A nanobody against a family 2 glycosyltransferase

A phenylalanine sits on a strand of our target, offering a neighbour both an aromatic ring and backbone hydrogen bonds. The protein is a family 2 glycosyltransferase from Bacillota, possibly just one domain of it. Every structure and effect on binding here comes from a prediction model, so treat them as plausible guesses rather than measurements.

Here is the target: MITSIVVLTYNELDKTKQCIDSLYKHTKRDDYELIIVDNGSSDGTKAYIQSLSDVIFIDNEKNQGFAKGCNQGLNVATGADVLFLNNDTVLTPNWLEPLRKALHETDQVAW

And here is the starting nanobody, our first working design: QVQLQQSGGGLVQAGGSLRLSCAASGRPRYLIVMGWFRQAPGKEREFVGGIIRRQGSITYADSVRGRFTISRDDAKATVYLQMNSLKPEDTAVYYCATSNSFKSFDDEEDYKIWGQGTQVTVSS

Predicted complex (target, then binder):
């Protein structure tokens, strides 16, 4: 089972580096696919993303807004679930398991 | 490392149909886009059509819209180009191409991995 993790970026390279480093450090690589939607960065963020191995990169020329960027990531996601991760997040050990459990229980909650 | 293996193609009479296949091997899970390009003798390579994986868009060059259809089989990691109502002008070497990044459908510089090409010849 794969979780699709979608990160929107627009500048703020240092925050994005910190976020992605913590993701790689604290998340088993086989548990997720990483989708990065860059919304027209000009601060070296695109070059950084291009240097990453095994990521999906949606390379927008201009900022198309939060909702459209999220939809772009969602439309290419293949995971059993999708998590939107802010680029200013610093992840901690074992962060993903509780969230995946909550998402699956939500799928089971029918009215 | 991902490789693209093309199949299909060959000789067909005008008005006929062919289906081209493009199968990805290796670790294709990071491939987001598949594009089809063609190059006729003495001409530049041109975009034919493309598809983004999953719920993504499909687009076609104007010259083939309505005659060509792109489809996929995710279990086989394969994309197809169904070519109907073929014309002598469709004679070309057809290439599939893919990338882990998406910027545009029709710029060949945006594609990182290319298939070997397959000849399509349409006789009048």
């Amino acid at each position: 089972m794969i979780t699709s993790i979608v990160v929107l970026t627009y500048n703020e390279l240092d925050k994005t580096k910190q976020c992605i480093d913590s993701l790689y450090k604290h998340t088993k690589r086989d548990d997720y696919e990483l989708i990065i939607v860059d919304n027209g960065s000009s601060d070296g963020t695109k070059a950084y993303i291009q240097s990453l191995s095994d990521v999906i990169f949606i390379d927008n020329e201009k900022n198309q807004g939060f909702a459209k960027g999220c939809n772009q990531g969602l439309n290419v996601a293949t995971g059993a679930d999708v998590l939107f991760l802010n680029n200013d997040t610093v992840l901690t050990p074992n962060w993903l398991e509780p969230l995946r459990k909550a998402l699956h229980e939500t799928d089971q909650v029918a009215w | 490392q991902v490789q693209l293996q093309q199949s299909g193609g060959g000789l067909v009479q005008a008005g006929g149909s062919l289906r081209l296949s493009c199968a990805a091997s290796g670790r294709p899970r990071y491939l987001i886009v598949m594009g089809w390009f063609r190059q006729a003798p003495g001409k530049e390579r041109e975009f034919v059509g493309g598809i983004i994986r999953r719920q993504g868009s499909i687009t076609y060059a104007d010259s083939v819209r309505g005659r060509f259809t792109i489809s996929r089989d995710d279990a086989k990691a394969t994309v197809y180009l169904q070519m109907n109502s073929l014309k002598p002008e469709d004679t070309a070497v057809y290439y599939c191409a893919t990338s882990n990044s998406f910027k545009s459908f029709d710029d060949e510089e945006d594609y990182k991995i290319w298939g070997q090409g397959t000849q399509v010849t349409v006789s009048s």

We number sequentially along each chain, without an antibody numbering scheme. That phenylalanine is target F57. The nanobody's CDR3 runs beside it, CDR1 lies over target D54 to I56, and CDR2 reaches target E33 and the stretch from N75 to T78. Mutations are always in the nanobody, and each mutant is built from the working design and compared with it.

Mutant 1. We begin in CDR1 with Y30E, replacing a tyrosine that rests against target D54 and V55. Predicted affinity decreases sharply. No reliable complex emerges, so we have no contacts to inspect, but a carboxylate beside D54 would plausibly be repelled and would cover V55 poorly.

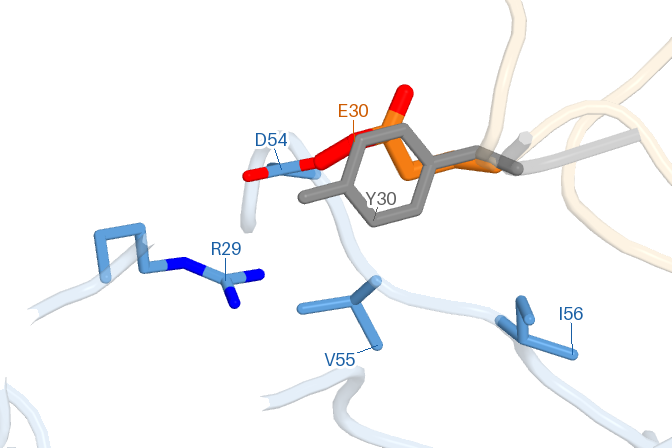
Y30E beside target D54, V55 and I56, with the old side chain gray, the new one orange and target residues blue. Here and below, any dashes link polar atoms that lie close in one sampled model; some don't hold up in repeat predictions, and the text doesn't count them.

Mutant 2. Q55S shortens a CDR2 residue that grazes target N75, while K103R replaces a CDR3 lysine lying against target D59. The pair is predicted to be very damaging. The binder's placement becomes uncertain, leaving no contacts to explain the loss or divide the blame.

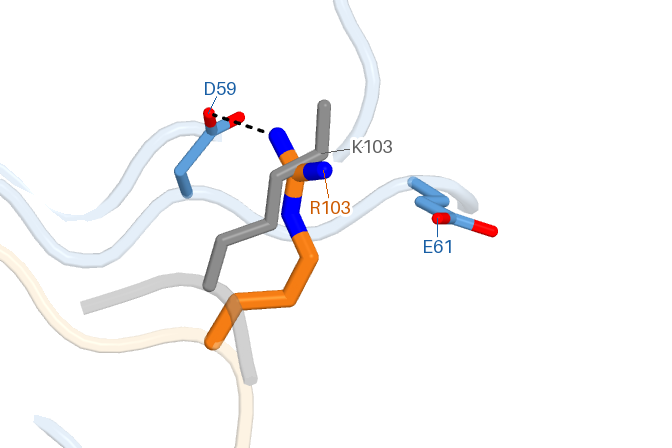
K103R with target D59 and E61.

Mutant 3. Next come G56A, at a CDR2 glycine that brushes target N75, and F102R, at a CDR3 residue whose backbone hydrogen-bonds to target F57 and D59. This mutant is predicted to bind much worse. Again there is no trustworthy arrangement. Alanine might restrict a turn, or arginine might unsettle the backbone pairing.

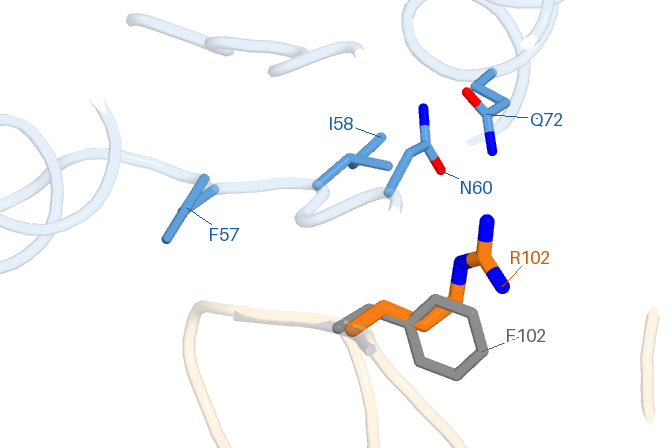
F102R among target F57, I58, N60 and Q72.

Mutant 4. We combine R54K in CDR2 with F102L. The arginine contacts target A77 and hydrogen-bonds to its backbone; the phenylalanine pairs with the target strand. Predicted affinity decreases. Yet K54 bonds to the backbones of target L74 and A77 and touches V76, and L102 keeps the pairing. These contacts do not explain the decline.

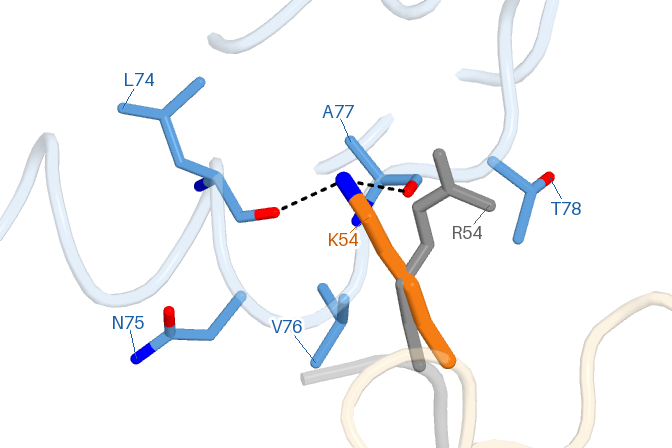
R54K along target residues L74 to T78.

Mutant 5. I32L moves the branch point of a CDR1 side chain that leans on target I56. The mutation is predicted to be advantageous, and it enters the working design. Leucine reaches both I56 and V76 on the target, and binder R53 now meets I56 too. Branching farther from the backbone probably fits this hydrophobic patch better.

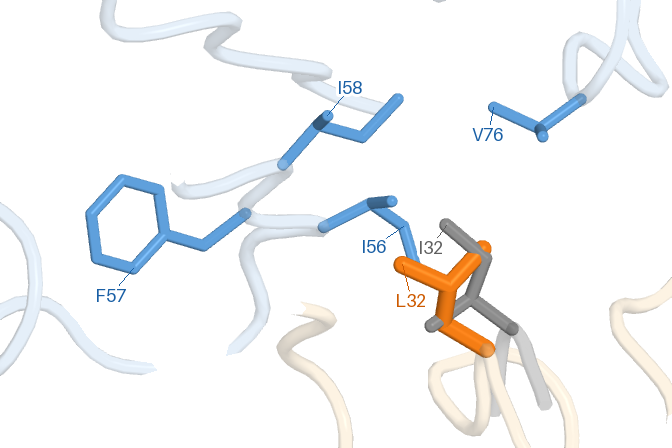
I32L facing target I56, F57, I58 and V76.

Mutant 6. R54G removes a side chain lying along target N75, V76 and A77, giving a backbone hydrogen bond to the last, and K103R replaces the lysine against target D59. Predicted affinity increases, and we carry both forward. G54 only skims N75 and V76, while R103 forms a salt bridge with D59. That bridge may be the gain, or glycine may relax CDR2. K103R was also in mutant 2, which casts some suspicion on Q55S there.

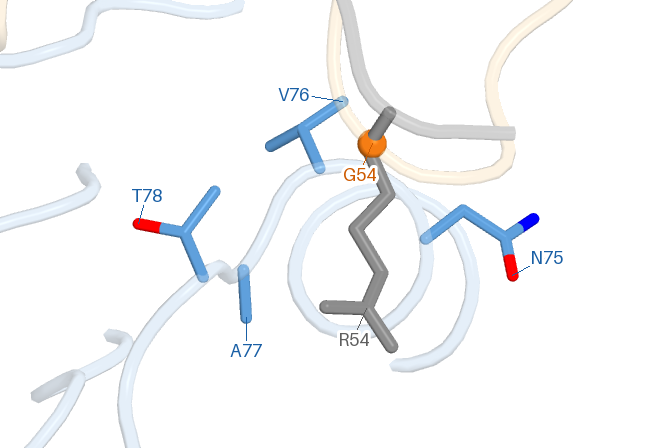
R54G next to target N75, V76, A77 and T78.

Mutant 7. Y30F takes the hydroxyl off the ring beside target D54. R53S shortens a CDR2 arginine that salt-bridges target E33, lies across I56 and T78, and hydrogen-bonds to the V76 backbone. Together they are expected to hurt badly. F30 still meets D54, but S53 hardly reaches the target, although binder I52 settles against V76. The arginine's lost contacts are the likelier cause.

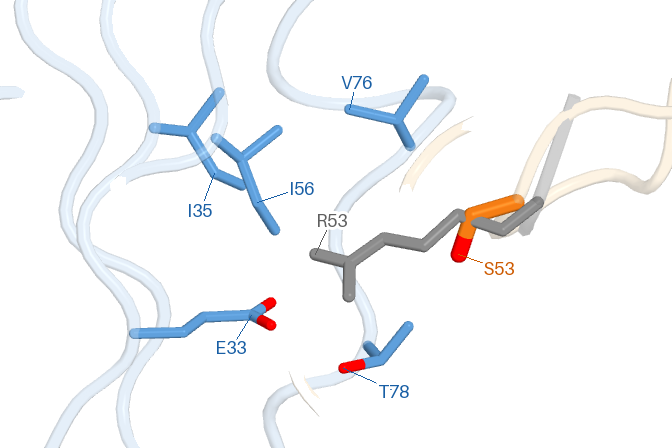
R53S with target E33, I35, I56, V76 and T78.

Mutant 8. Now Y30L accompanies R53S, replacing the same tyrosine at target D54 and the same arginine at target E33. Predicted affinity falls steeply. L30 covers D54 and V55, while serine again makes only glancing contact. Two similar losses sharing R53S point toward that mutation.

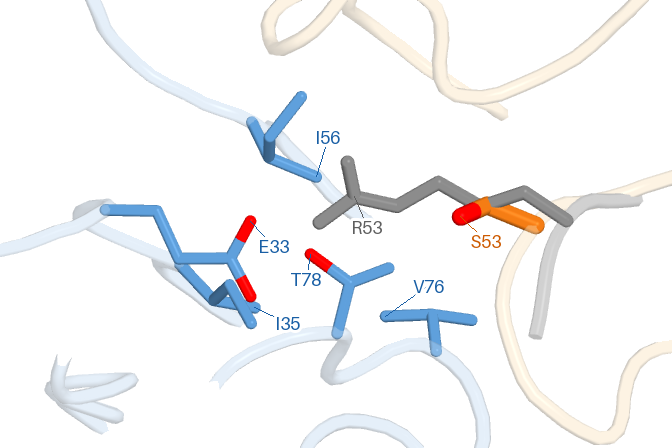
R53S in the vicinity of target E33, I56 and V76.

Mutant 9. Within CDR1, Y30V shrinks the residue at target D54, and L32F enlarges the one on target I56 and V76. The result is predicted to bind worse. V30 keeps D54, F32 adds target I58, and binder R29 hydrogen-bonds to the backbones of target R29 and Y32. That brings two arginines close, so repulsion or crowding by the ring may outweigh the additions.

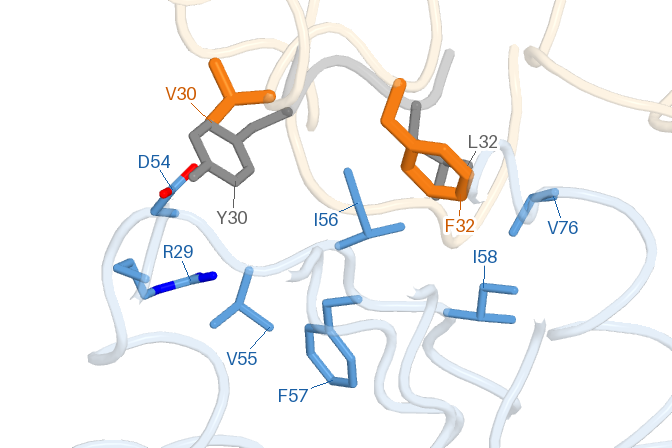
L32F and Y30V with target R29, D54 to I58, and V76.

Mutant 10. L32G deletes the side chain spanning target I56 and V76. It is predicted to be severely damaging. Glycine scarcely meets I56, binder R53 shifts from target T78 toward V76, and binder Y30 picks up target R29. The leucine probably both fills the patch and supports its neighbours.

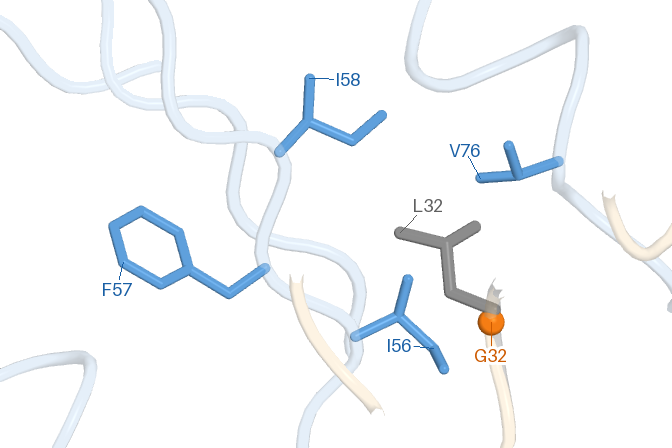
L32G opposite target I56, F57, I58 and V76.

Mutant 11. With R103Y, we replace the CDR3 arginine that salt-bridges target D59. Predicted affinity decreases. Tyrosine lies against target D59 and E61, but it is uncharged, and this acidic pair seems to prefer a cation.

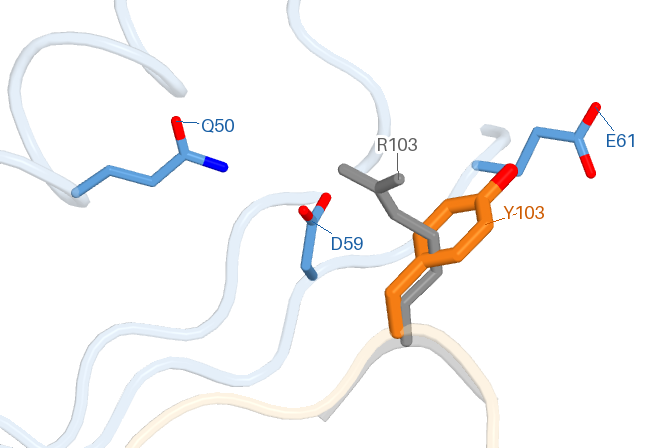
R103Y near target Q50, D59 and E61.

Mutant 12. R27N changes a CDR1 arginine salt-bridged to target D54, and S101F a CDR3 serine touching target F57. The pair is predicted to be tolerated, with essentially no change, and the working design stays. N27 has no stable partner, F101 spreads over target Q50, F57 and D59, and binder R29 bonds to the backbones of target R29 and Y32. A loss and a gain may be cancelling.

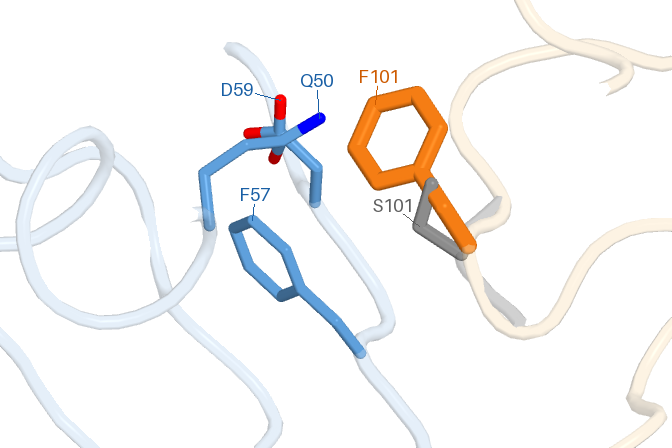
S101F against target Q50, F57 and D59.

Mutant 13. R27Y replaces that same partner of target D54, and I52V trims a CDR2 residue at the fringe of target V76. This combination is expected to hurt. Y27 finds no lasting contact and V52 stays marginal, though binder Y30 gains target I56. The missing salt bridge is a reasonable suspect, but valine could also matter.

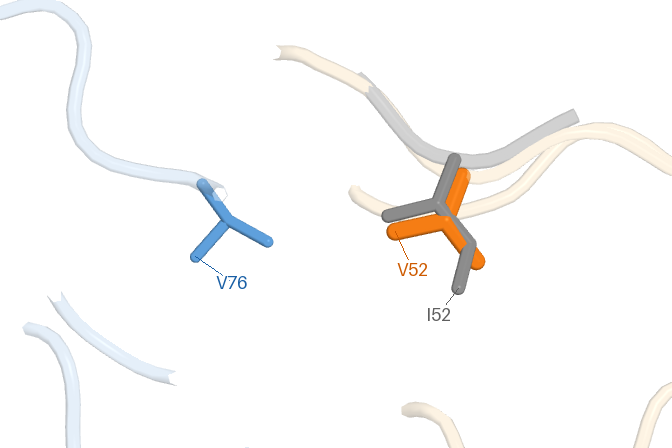
I52V beside target V76.

Mutant 14. G54R restores arginine where glycine skims target N75 and V76, and F102L alters the residue paired with target F57 and D59. Predicted affinity drops heavily. R54 touches V76 and bonds to the A77 backbone, and L102 stays paired, but binder Q55 loses a backbone hydrogen bond with N75. CDR2 may be displaced; F102L, shared with mutant 4, is also suspect.

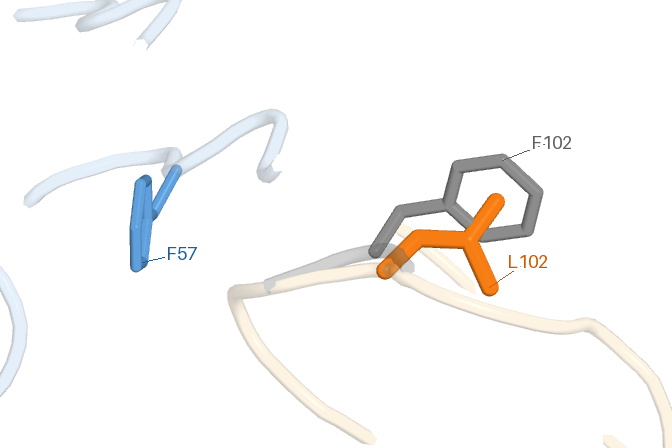
F102L alongside target F57.

Mutant 15. L31Y in CDR1 and I52K in CDR2 change residues that only brush target I56 and V76, respectively. The mutant is predicted to bind far worse. Y31 remains peripheral and K52 makes no steady contact. Such small interface changes explain little; perhaps these hydrophobic residues support the nanobody's own loops.

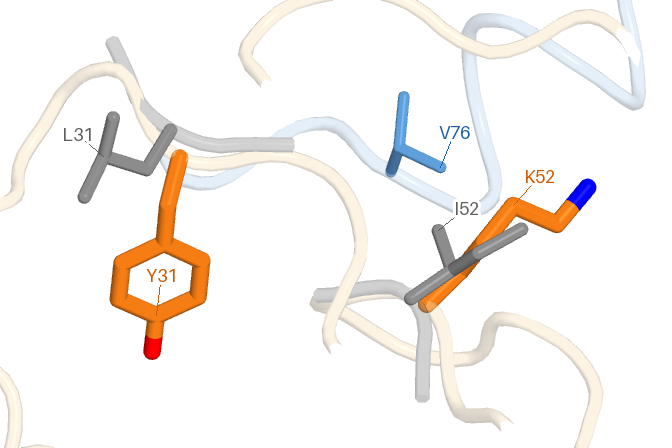
L31Y and I52K with target V76.

Mutant 16. R27I replaces the arginine at target D54, while N100G strips a CDR3 asparagine that hydrogen-bonds to the target V55 backbone and pairs with F57. We see a large decrease in predicted affinity. I27 has no steady partner, and G100 retains only the F57 pairing. Other mutants lacking R27 lose less, suggesting that the asparagine's bond or its greater rigidity matters.

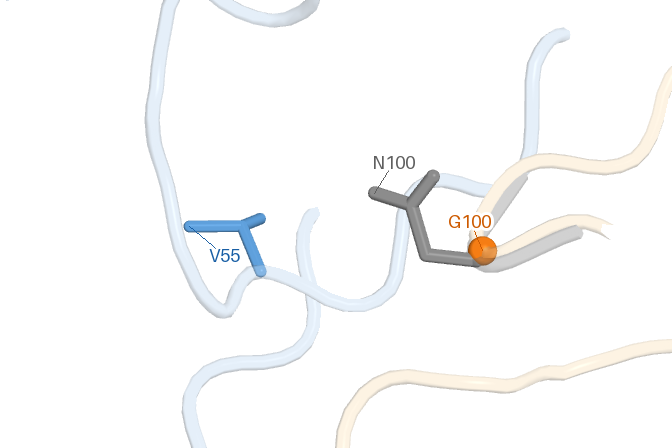
N100G next to target V55.

Mutant 17. Y30L replaces the tyrosine against target D54, and S101I the serine against target F57. The pair is expected to help, and both join the working design. L30 covers target D54 and V55, I101 contacts Q50 and F57, and binder R103 gains a hydrogen bond to Q50. Better nonpolar packing is plausible at either position, though neither mutation is tested alone.

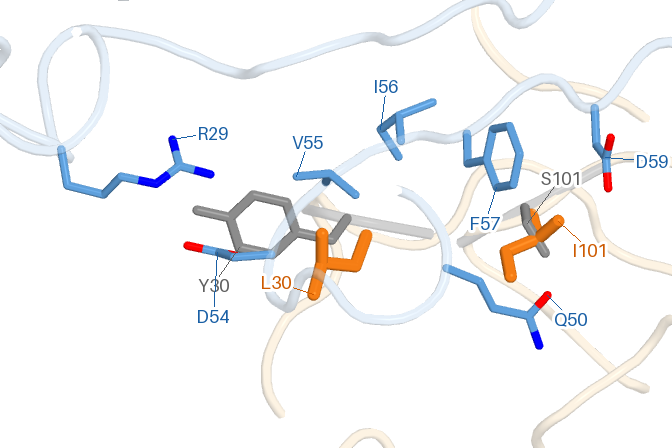
Y30L and S101I among target R29, Q50, D54 to F57, and D59.

Mutant 18. R27L changes the arginine at target D54, and R103S the one that salt-bridges target D59 and hydrogen-bonds to Q50. Predicted affinity decreases. L27 loses contact, but binder R29 takes over the D54 bridge and binder I52 meets target V76. S103 merely touches D59, so its lost polar interactions probably contribute, consistent with mutant 11.

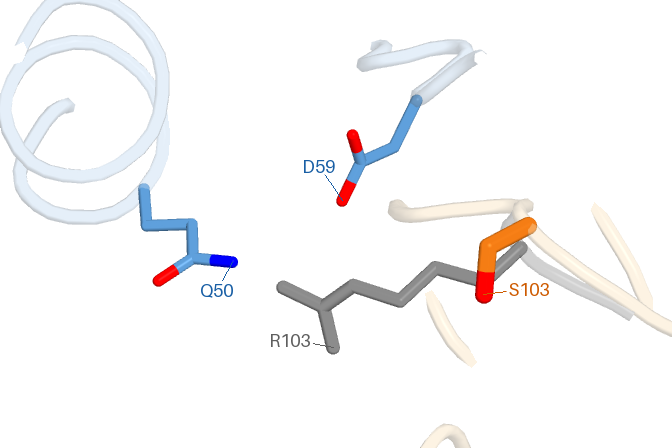
R103S with target Q50 and D59.

Mutant 19. R53P puts proline in place of the arginine that bridges to target E33, covers I56, V76 and T78, and bonds to the V76 backbone. It is predicted to be highly damaging. Proline only grazes target N75, V76 and T78. Like serine, it lacks the necessary reach and charge, and it may also distort the loop.

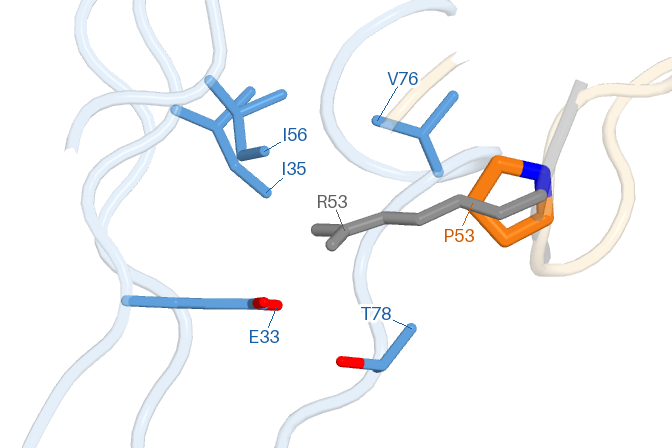
R53P facing target E33, I35, I56, V76 and T78.

The best design overall is mutant 17, carrying Y30L, I32L, R54G, S101I and K103R. It has a confidently modelled interface and is predicted to bind far better than the start.

Its sequence is: QVQLQQSGGGLVQAGGSLRLSCAASGRPRLLLVMGWFRQAPGKEREFVGGIIRGQGSITYADSVRGRFTISRDDAKATVYLQMNSLKPEDTAVYYCATSNIFRSFDDEEDYKIWGQGTQVTVSS

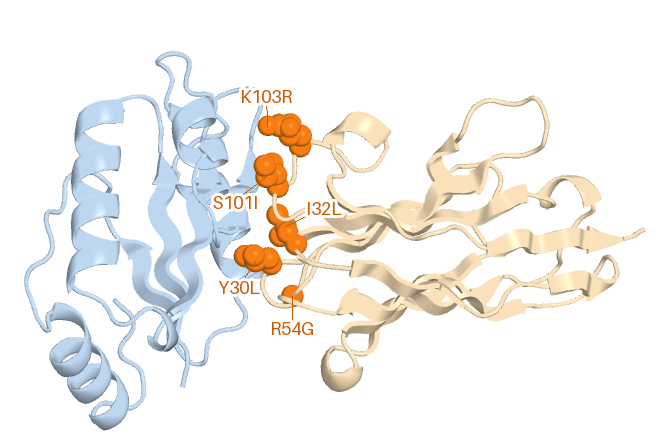
The final complex, with the target pale blue, the binder pale orange and side chains that differ from the start as orange spheres.

So what does this target want? The predictions favor a CDR3 whose backbone pairs with target F57 and D59, through binder N100 and F102, with the asparagine also bonding to V55. They favor leucine at binder 32, across target I56 and V76, and arginines at binder 53 and 103, facing target E33 and D59. The evidence is less direct for leucine at binder 30, isoleucine at 101, glycine at 54, phenylalanine at 102 and the R27 bridge to target D54, because those choices are tested only in pairs.

The predictions argue against glutamate at binder 30, emptying position 32, and giving up the long cationic side chains at 53 and 103. They also suggest caution with binder L31, I52, Q55 and G56, whose modest contacts may hide structural roles. What they favor is a well-fitted hydrophobic centre and an intact backbone pairing, flanked by positive charges that reach the target's acids.